# Worked Problems in Binding a MazG-Type Protein

The target is the NTP pyrophosphohydrolase MazG putative catalytic core domain-containing protein from Streptomycetaceae.

Target sequence: MDTLWDDIEKLSAVCRAAGAHLPDEELKSLQVGKVAEEAGEAMHALHGLKGLTTCGDDHAWPEVQNDLVGAVVAALLAMHYIDPTGARATFEEIFHRRTRRGREAAVA

Starting binder, the first template: SSDYEPEEVPKLPFEEQIKVVAEKMGVSEEIAEKVLKKASPFDIAIILMAEDGGERWVKRVVRRVEQ

Here is the predicted structure of the unmutated complex.
Amino acid sequence: MDTLWDDIEKLSAVCRAAGAHLPDEELKSLQVGKVAEEAGEAMHALHGLKGLTTCGDDHAWPEVQNDLVGAVVAALLAMHYIDPTGARATFEEIFHRRTRRGREAAVA
Amino acid sequence: SSDYEPEEVPKLPFEEQIKVVAEKMGVSEEIAEKVLKKASPFDIAIILMAEDGGERWVKRVVRRVEQ
């Protein structure tokens, strides 16, 4: 996790380069929409578990986890694209608020 | 070792981008061209950054551009 946002920043730079010909508002919208697409891949992997029972593919759970990570990456990238300098702070604030009881005092 | 940083690849002449993507994905230049023209910037960025993921990533991206 110490390198998470450094890696997201690098990926964001590559993504901006790949989409440089598109208006920023279109790229922003595409990044947000990508979260839904990647989450849909996880659902598709779950359906593949049912369709692959005759093939003995009980190993599809690692594929589901891979797709869940893809959705997480897409979400963090979208946040970075919306606000490159503030995305980490926003993520940490919202994550803390959603996963911990009570507001902790701001500490340096 | 790679001759190009991932961020630099989209800045190359288009024909060079095709060669890089084809090599990274292990596909024909025809398929790599479709990827560059039709895949999302997100998918292209993942292709350029990923050093593993192999055939599963490739099959998924190819499916998306051939639909």

Nobody has made or tested any binder described here; every structure and every effect on binding is a computed prediction.

## Position 42 and the helices beside it

Suppose F42Y (helix 4) and W57R (helix 5) were present. Would this binder become a poorer binder of the target?

Result: No, a better one is predicted. Phe42 lies against the target's Lys34, Glu38, Val73, Ala74 and Leu77; Tyr42 keeps all but Val73. Residue 57 has no steady target contact before or after. Perhaps tyrosine helps by keeping the ring while adding a polar group beside charged residues, but the edits are not separated. Both carry forward into the new template.

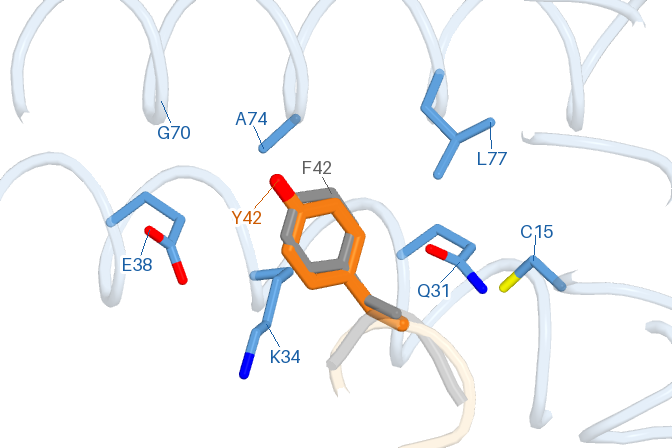
F42Y, with the old side chain gray, the new one orange and target residues including Lys34, Glu38, Ala74 and Leu77 blue. Each close-up shows one of several predicted models, with close polar atoms joined by dashes; only those that persist from model to model count as bonds in the text.

In a hypothetical where the template acquires P41G and Y42D, both in helix 4, which direction would binding move?

Result: Sharply downward, by prediction. In the template, Pro41 sits against the target's Ala18, Gly19 and Leu27, and Tyr42 covers Lys34, Glu38, Ala74 and Leu77. The mutant's interface cannot be placed with confidence, so no new contacts can be read. A likely reason is that glycine and a small acid give up most of this nonpolar cover. The template stays.

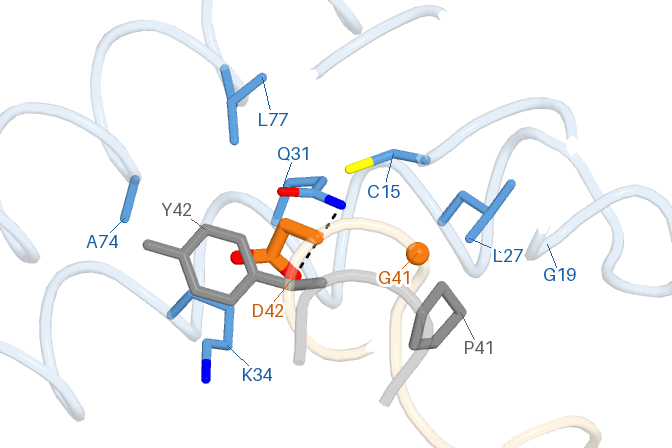
P41G and Y42D, with target residues including Gly19, Leu27, Lys34 and Leu77.

Do E7W (helix 1), S40W (the loop before helix 4), M49D (helix 4) and R60K (helix 5) undermine what the template already does well against the target?

Result: Yes, the model has them undermining it badly. Trp7 trades the target's Ala13 for Val14, and Trp40 replaces a hydrogen bond to Lys34 with packing on Leu30, Gly33 and Lys34. Asp49 keeps Leu11 but loses Lys10 and Val14. Lys60 gives up Arg60's salt bridges with Glu41 and Asp67 for ones with Glu37 and Glu38. An acid replacing greasy Met49 is a plausible cost, though four edits share the result. The template stays.

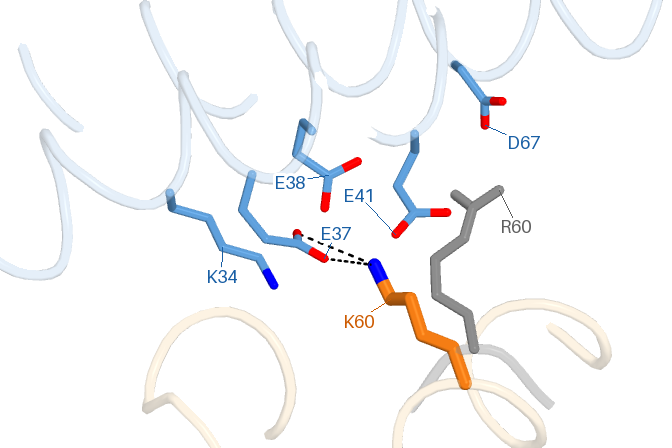
R60K, with the target's acidic residues Glu37, Glu38, Glu41 and Asp67 and its Lys34.

In the computational model, do Y42M (helix 4) and R63Y (helix 5) tighten or loosen the complex with the target?

Result: Neither; predicted binding is about unchanged. Met42 still covers the target's Lys34, Ala74 and Leu77, exchanging Glu38 for Val73. Tyr63 loses Arg63's salt bridge with Glu41, while the binder's Arg57 gains one with Glu38. Methionine is long and nonpolar, which may be why it can stand in for tyrosine here. With no clear gain, the template stays.

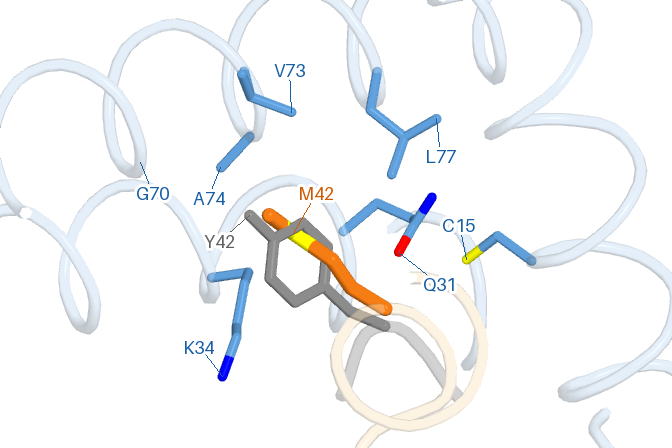
Y42M, with target residues including Lys34, Val73, Ala74 and Leu77.

## Helix 1 and the loop before helix 4

Suppose P10F (helix 1), S40D (loop), G54A (loop) and V58K (helix 5) were present. Would this binder become a poorer binder of the target?

Result: No, a better one is expected. Phe10 rests on the target's Ala17 and Ala18, just as Pro10 did. Asp40 lies against Lys34, where Ser40 made a hydrogen bond. Residues 54 and 58 have no steady target contact in either design. Phenylalanine offers a larger nonpolar surface, and aspartate an opposite charge to Lys34; either could help, but the gain belongs to the group. All four edits enter the template.

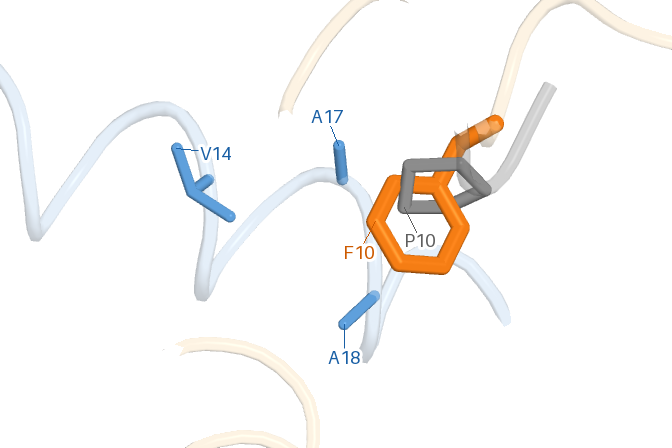
P10F, with the target's Val14, Ala17 and Ala18.

In a hypothetical where the template acquires L36E (helix 3), D40E (loop), P41V and I44N (both helix 4), which direction would binding move?

Result: Far downward, most likely. Pro41 had covered the target's Ala18, Gly19, Leu22 and Leu27, Ile44 had touched Ala18, and Asp40 had sat on Lys34; Leu36 had no steady target contact. The mutant has no trustworthy placement at these positions. Swapping greasy Leu36 and Ile44 for charged and polar side chains is a reasonable suspect, but not an isolated one. The template is kept.

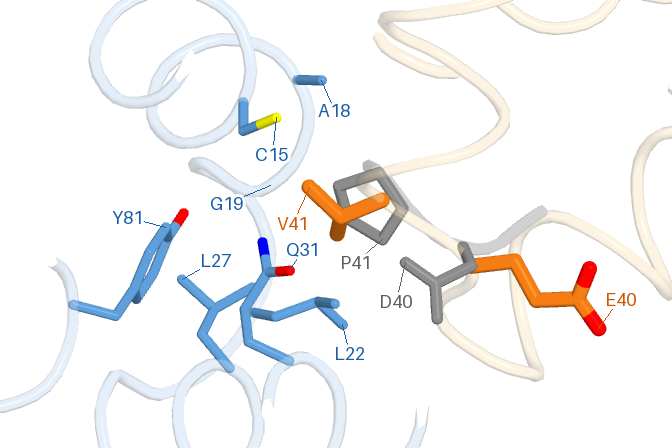
P41V and D40E, with target residues including Ala18, Gly19, Leu22 and Leu27.

Do F10P (helix 1), D40S (loop) and K58V (helix 5) undermine what the template already does well against the target?

Result: Yes, they are predicted to undermine it. Pro10 keeps the target's Ala17 and Ala18, while Ser40 only grazes Lys34. Residue 58 still has no steady contact. Elsewhere Tyr42 loses Gln31 and Arg56 loses its salt bridge with Glu41. These edits restore three earlier residues and leave Ala54 in place, so the three newer ones appear to help as a set; losing the charge attraction at Lys34 may contribute. The template stays.

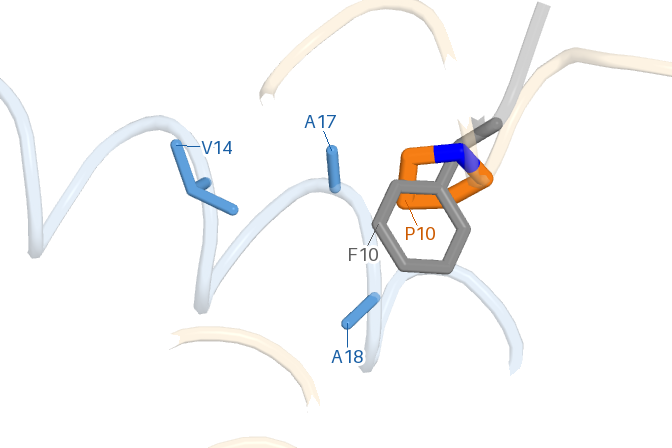
F10P, with the target's Val14, Ala17 and Ala18.

## The inner face of helix 4

In the computational model, do L36F (helix 3), Y42G, D43W and A45L (all helix 4) tighten or loosen the complex with the target?

Result: They loosen it greatly, by prediction. Tyr42 had covered the target's Gln31, Lys34, Ala74 and Leu77, Asp43 had a salt bridge with Lys34, and Ala45 sat on Val14 and Cys15. The mutant yields no reliable pose. Glycine removes a large side chain and tryptophan removes a useful charge, a likely double loss, with the other edits unseparated. The template stays.

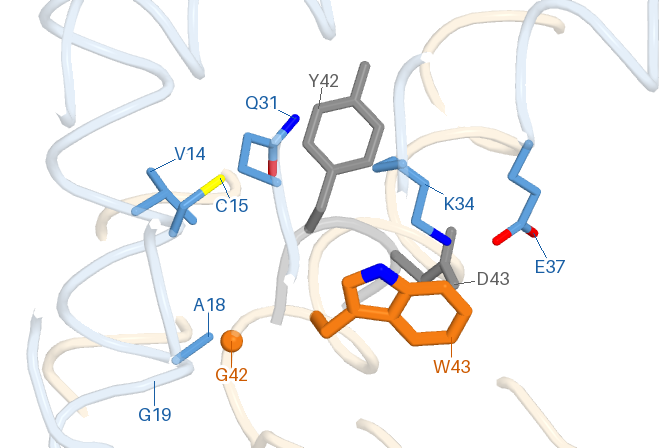
Y42G and D43W laid onto the earlier design's pose, with target residues including Gln31, Lys34 and Glu37.

Suppose V20I, V21L (both helix 2) and A45V (helix 4) were present. Would this binder become a poorer binder of the target?

Result: No, the prediction is a better one. Val45 keeps Ala45's contacts with the target's Val14 and Cys15, while residues 20 and 21 have no steady target contact. Phe10 gains Val14, and Arg56 gains a hydrogen bond to His44. Pro41 loses Leu27 and Ile44 loses Ala18. Valine's slightly larger nonpolar side chain may suit this spot, though the helix 2 edits could matter too. All three join the template.

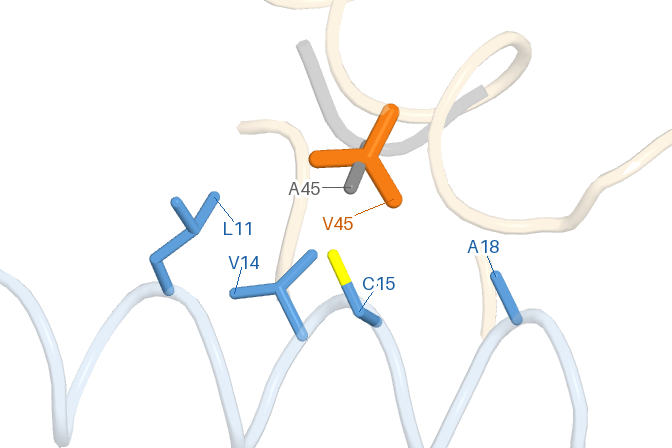
A45V, with the target's Leu11, Val14, Cys15 and Ala18.

## Helix 3 and its partners

In a hypothetical where the template acquires K37Y (helix 3) and R57S (helix 5), which direction would binding move?

Result: Steeply downward, according to the model. Residue 37 merely brushes the target's His21 before and after. Arg57 had a salt bridge with Glu38, despite lying near the like-charged Lys34; Ser57 has no steady contact. Arg56 also loses its hydrogen bond to His44. Losing a positive charge opposite an acid is a probable part of the cost. The template stays.

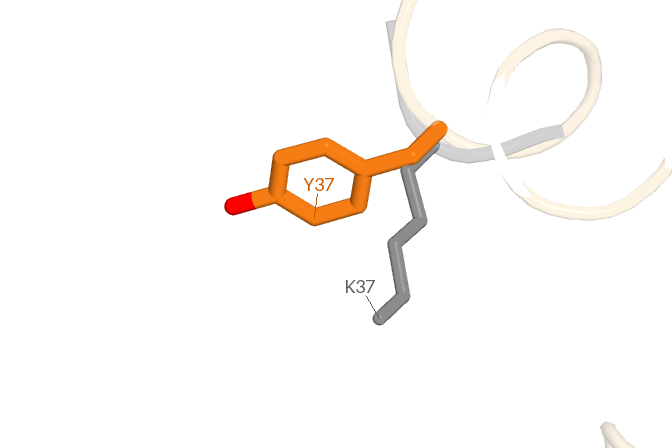
K37Y, with no target residue close enough to be drawn.

Do L36M, K37L (both helix 3), Y42W (helix 4) and R60Y (helix 5) undermine what the template already does well against the target?

Result: Yes, severely, by prediction. Trp42 touches more of the target, adding Leu11, Cys15, Gly70 and Val73 but losing Gln31. Met36 makes a backbone hydrogen bond to His21, and Leu37 grazes His21, Leu22 and Glu26. Tyr60 still lies on Glu37 but cannot keep Arg60's salt bridges with Glu37 and Glu41. That lost charge may outweigh the added contact. The template stays.

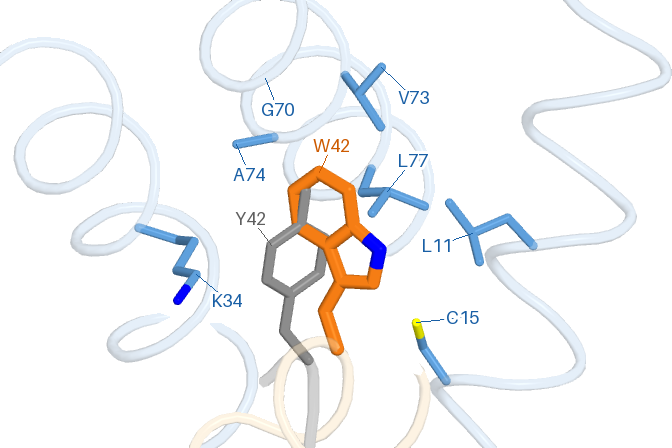
Y42W, with target residues including Leu11, Cys15, Gly70, Val73 and Leu77.

## Position 45 and the ends of the contact surface

In the computational model, do V9I (helix 1), K38Y (helix 3), V45A and I47V (both helix 4) tighten or loosen the complex with the target?

Result: They are predicted to loosen it greatly. Ala45 retains the target's Val14 and Cys15, and the other three positions have no steady target contact. Asp40 loses its salt bridge with Lys34, and Arg56 its hydrogen bond to His44. Valine's extra bulk may be missed at position 45, but the contacts do not account for so large a fall. The template stays.

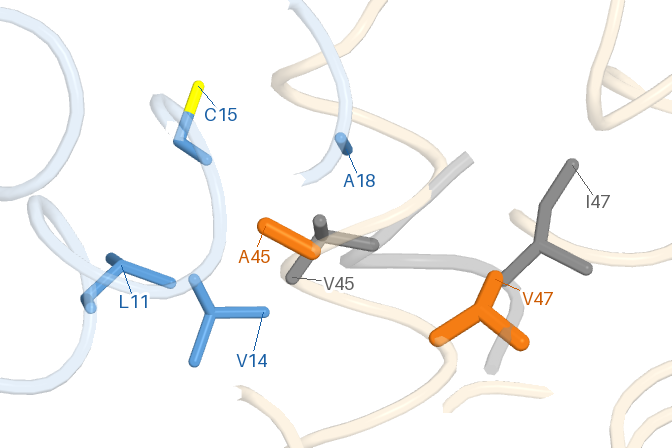
V45A and I47V, with the target's Leu11, Val14, Cys15 and Ala18.

Suppose E7D (helix 1) and R57K (helix 5) were present. Would this binder become a poorer binder of the target?

Result: Yes, a poorer one is predicted. Asp7 settles on the target's Val14, which Glu7 only skimmed. Lys57 preserves the salt bridge with Glu38. Arg56 exchanges its hydrogen bond to His44 for a salt bridge with Asp67. Both edits conserve charge, and the contacts offer no clear reason for the decline. The template stays.

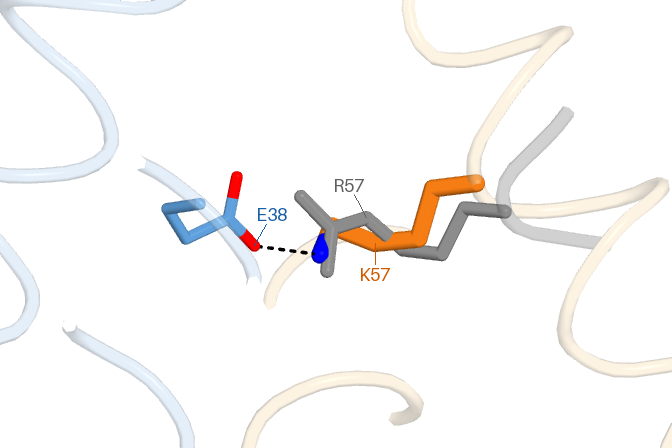
R57K, with the target's Glu38.

In a hypothetical where the template acquires P6K (helix 1) and V45I (helix 4), which direction would binding move?

Result: Far downward, in the model's estimate. Lys6 loses Pro6's light touch on the target's Val14. Ile45 keeps Val14 and Cys15 and adds Ala18, while Tyr42 loses Gln31 and Arg60 no longer packs on Glu37. Isoleucine may be slightly too large here, but P6K could equally be responsible. The template stays.

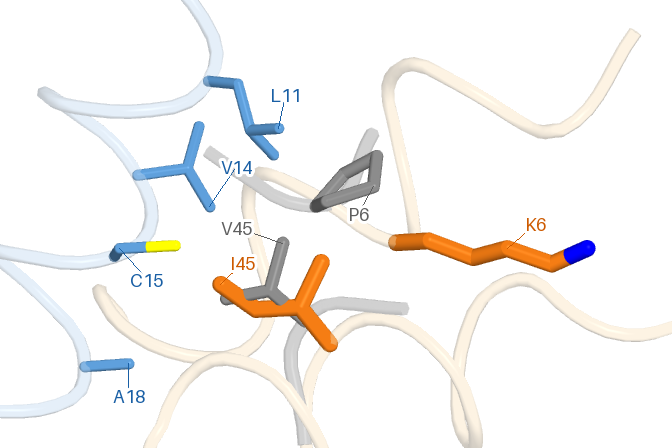
V45I and P6K, with the target's Leu11, Val14, Cys15 and Ala18.

## Positions 10, 41 and 42 revisited

Do P6G, F10L (both helix 1) and P41K (helix 4) undermine what the template already does well against the target?

Result: Yes, very strongly, by prediction. Phe10 had covered the target's Val14, Ala17 and Ala18, and Pro41 had covered Ala18, Gly19 and Leu22; Pro6 touched Val14 only lightly. The mutant cannot be placed confidently. A charged lysine is probably a poor replacement for proline on this largely nonpolar patch. The template stays.

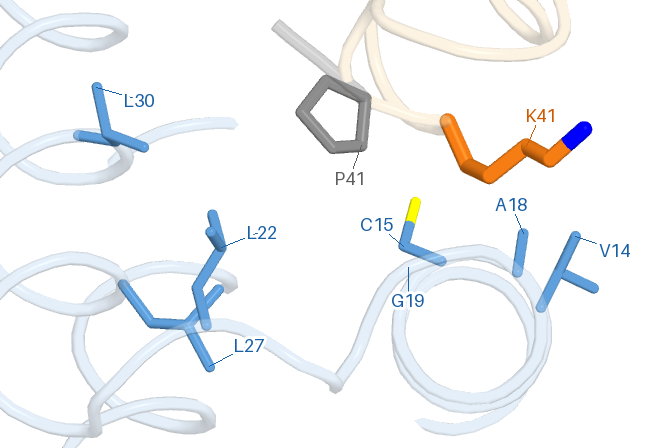
P41K, with target residues including Ala18, Gly19, Leu22 and Leu27.

In the computational model, do K37H (helix 3) and Y42L (helix 4) tighten or loosen the complex with the target?

Result: They loosen it greatly, as computed. Leu42 keeps the target's Leu77 and gains Leu11 and Cys15, but loses Gln31, Lys34 and Ala74. His37 makes a backbone hydrogen bond to His21, and Asp40 loses its salt bridge with Lys34. Leucine's shorter side chain may be unable to replace tyrosine's reach. The template stays.

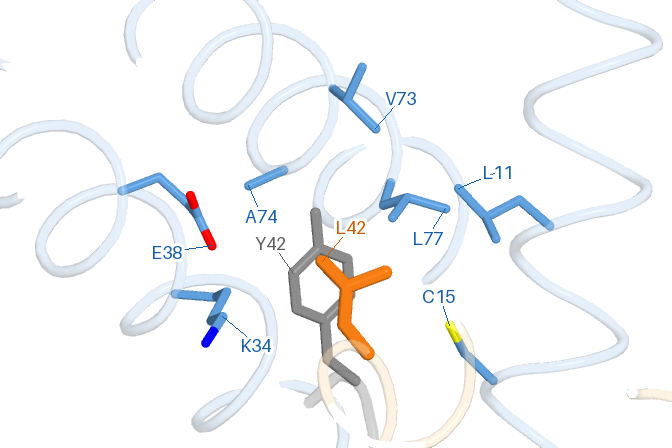
Y42L, with target residues including Leu11, Cys15, Lys34, Ala74 and Leu77.

Suppose F10L (helix 1), Y42F, D43I (both helix 4) and R57Q (helix 5) were present. Would this binder become a poorer binder of the target?

Result: Yes, a far poorer one is expected. The template's Asp43 pairs with the target's Lys34 and its Arg57 with Glu38; the uncharged replacements cannot form those salt bridges. Phe10 and Tyr42 had also supplied broad contact. No confident arrangement emerges for the mutant. Lost charge is a likely factor, but the test does not isolate Y42F. The template stays.

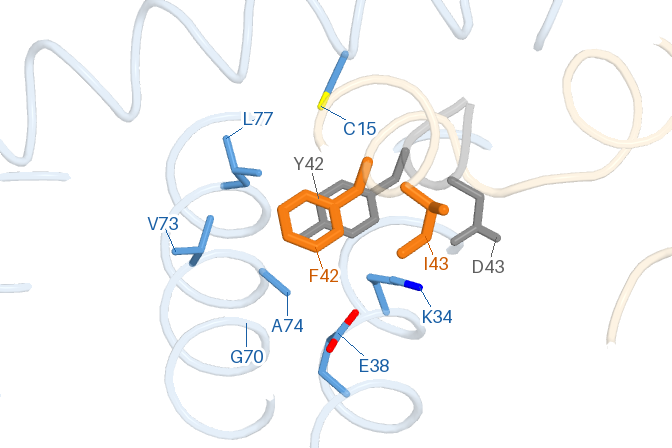
Y42F and D43I, with target residues including Lys34, Glu38, Ala74 and Leu77.

In a hypothetical where the template acquires K37D (helix 3) and R64M (helix 5), which direction would binding move?

Result: Downward, most likely. Arg64 has a salt bridge with the target's Glu37, though it also lies near Lys34; Met64 has no steady contact. Asp37 gains a backbone hydrogen bond to His21, while Arg56 loses its own to His44. Removing a positive charge facing Glu37 plausibly hurts. The template stays.

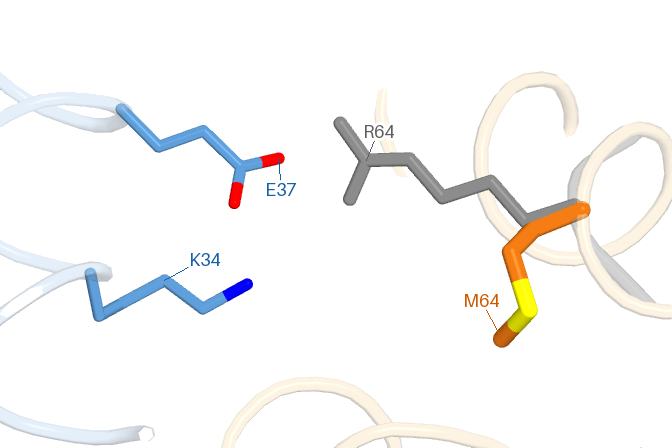
R64M, with the target's Lys34 and Glu37.

Do F10M (helix 1), K37I (helix 3) and P41M (helix 4) undermine what the template already does well against the target?

Result: Yes, profoundly, by prediction. Phe10 and Pro41 had together covered the target's Val14, Ala17, Ala18, Gly19 and Leu22, while Lys37 only grazed His21. The mutant has no dependable pose. Methionine is nonpolar too, so greasiness alone seems insufficient at positions 10 and 41, though K37I is also involved. The template stays.

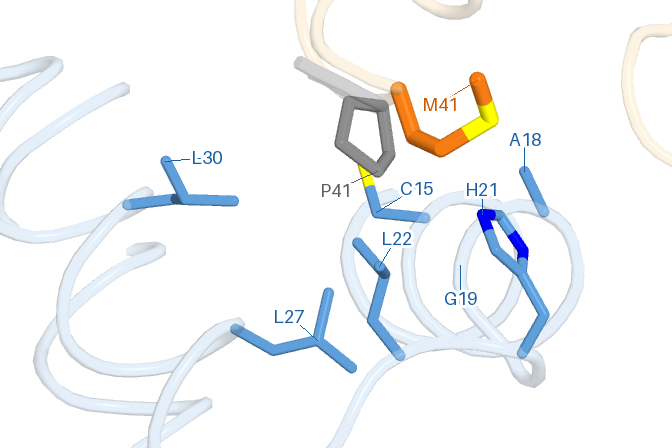
P41M, with target residues including Ala18, Gly19, Leu22 and Leu27.

## The final complex and its lessons

The best design overall is the template carrying F42Y, W57R, P10F, S40D, G54A, V58K, V20I, V21L and A45V. It is predicted to bind far better than the starting binder.

Final binder sequence: SSDYEPEEVFKLPFEEQIKILAEKMGVSEEIAEKVLKKADPYDIVIILMAEDGAERRKKRVVRRVEQ

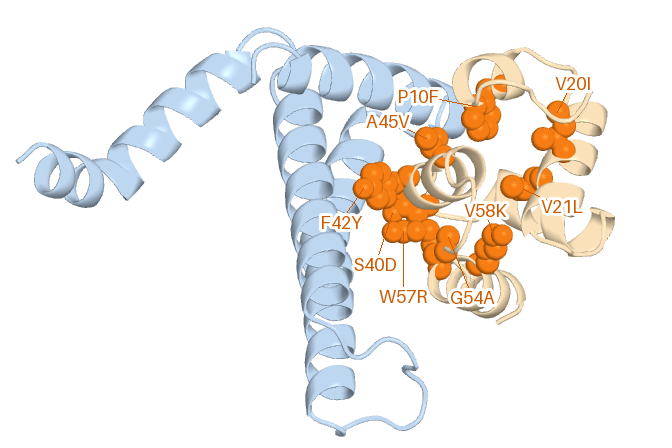
The whole final complex, with the target pale blue, the binder pale orange and side chains that differ from the start shown as orange spheres.

The predictions favor a binder with a nonpolar core and matched charges around it. At position 42, a long, broad side chain suits the target's Gln31, Lys34, Ala74 and Leu77. Tyrosine does best, and methionine held level in one mutant. Mutants with glycine, aspartate, leucine or tryptophan there fared far worse, always with other edits present.

Positions 10 and 41 cover the target's Val14 and its Ala17 to Leu22 stretch. Phenylalanine and proline are the favored pair; every replacement tried in the final template came in a mutant predicted to be far worse. At position 45, facing Val14 and Cys15, valine is favored over both smaller alanine and larger isoleucine, with the same caution about combined edits.

Charge should complement the target. Acids at positions 40 and 43 suit Lys34, while arginines at 56, 57, 60 and 64 suit the acidic group Glu37, Glu38 and Glu41. Avoid removing these charges. Even lysine for arginine at 57 or 60 appeared only in declining mutants, though neither swap was tested alone.

Finally, contact is not the whole story: Trp42 touched more of the target in a far poorer mutant. The predictions favor keeping the fitted core and its charge pairs together over simply adding bulk.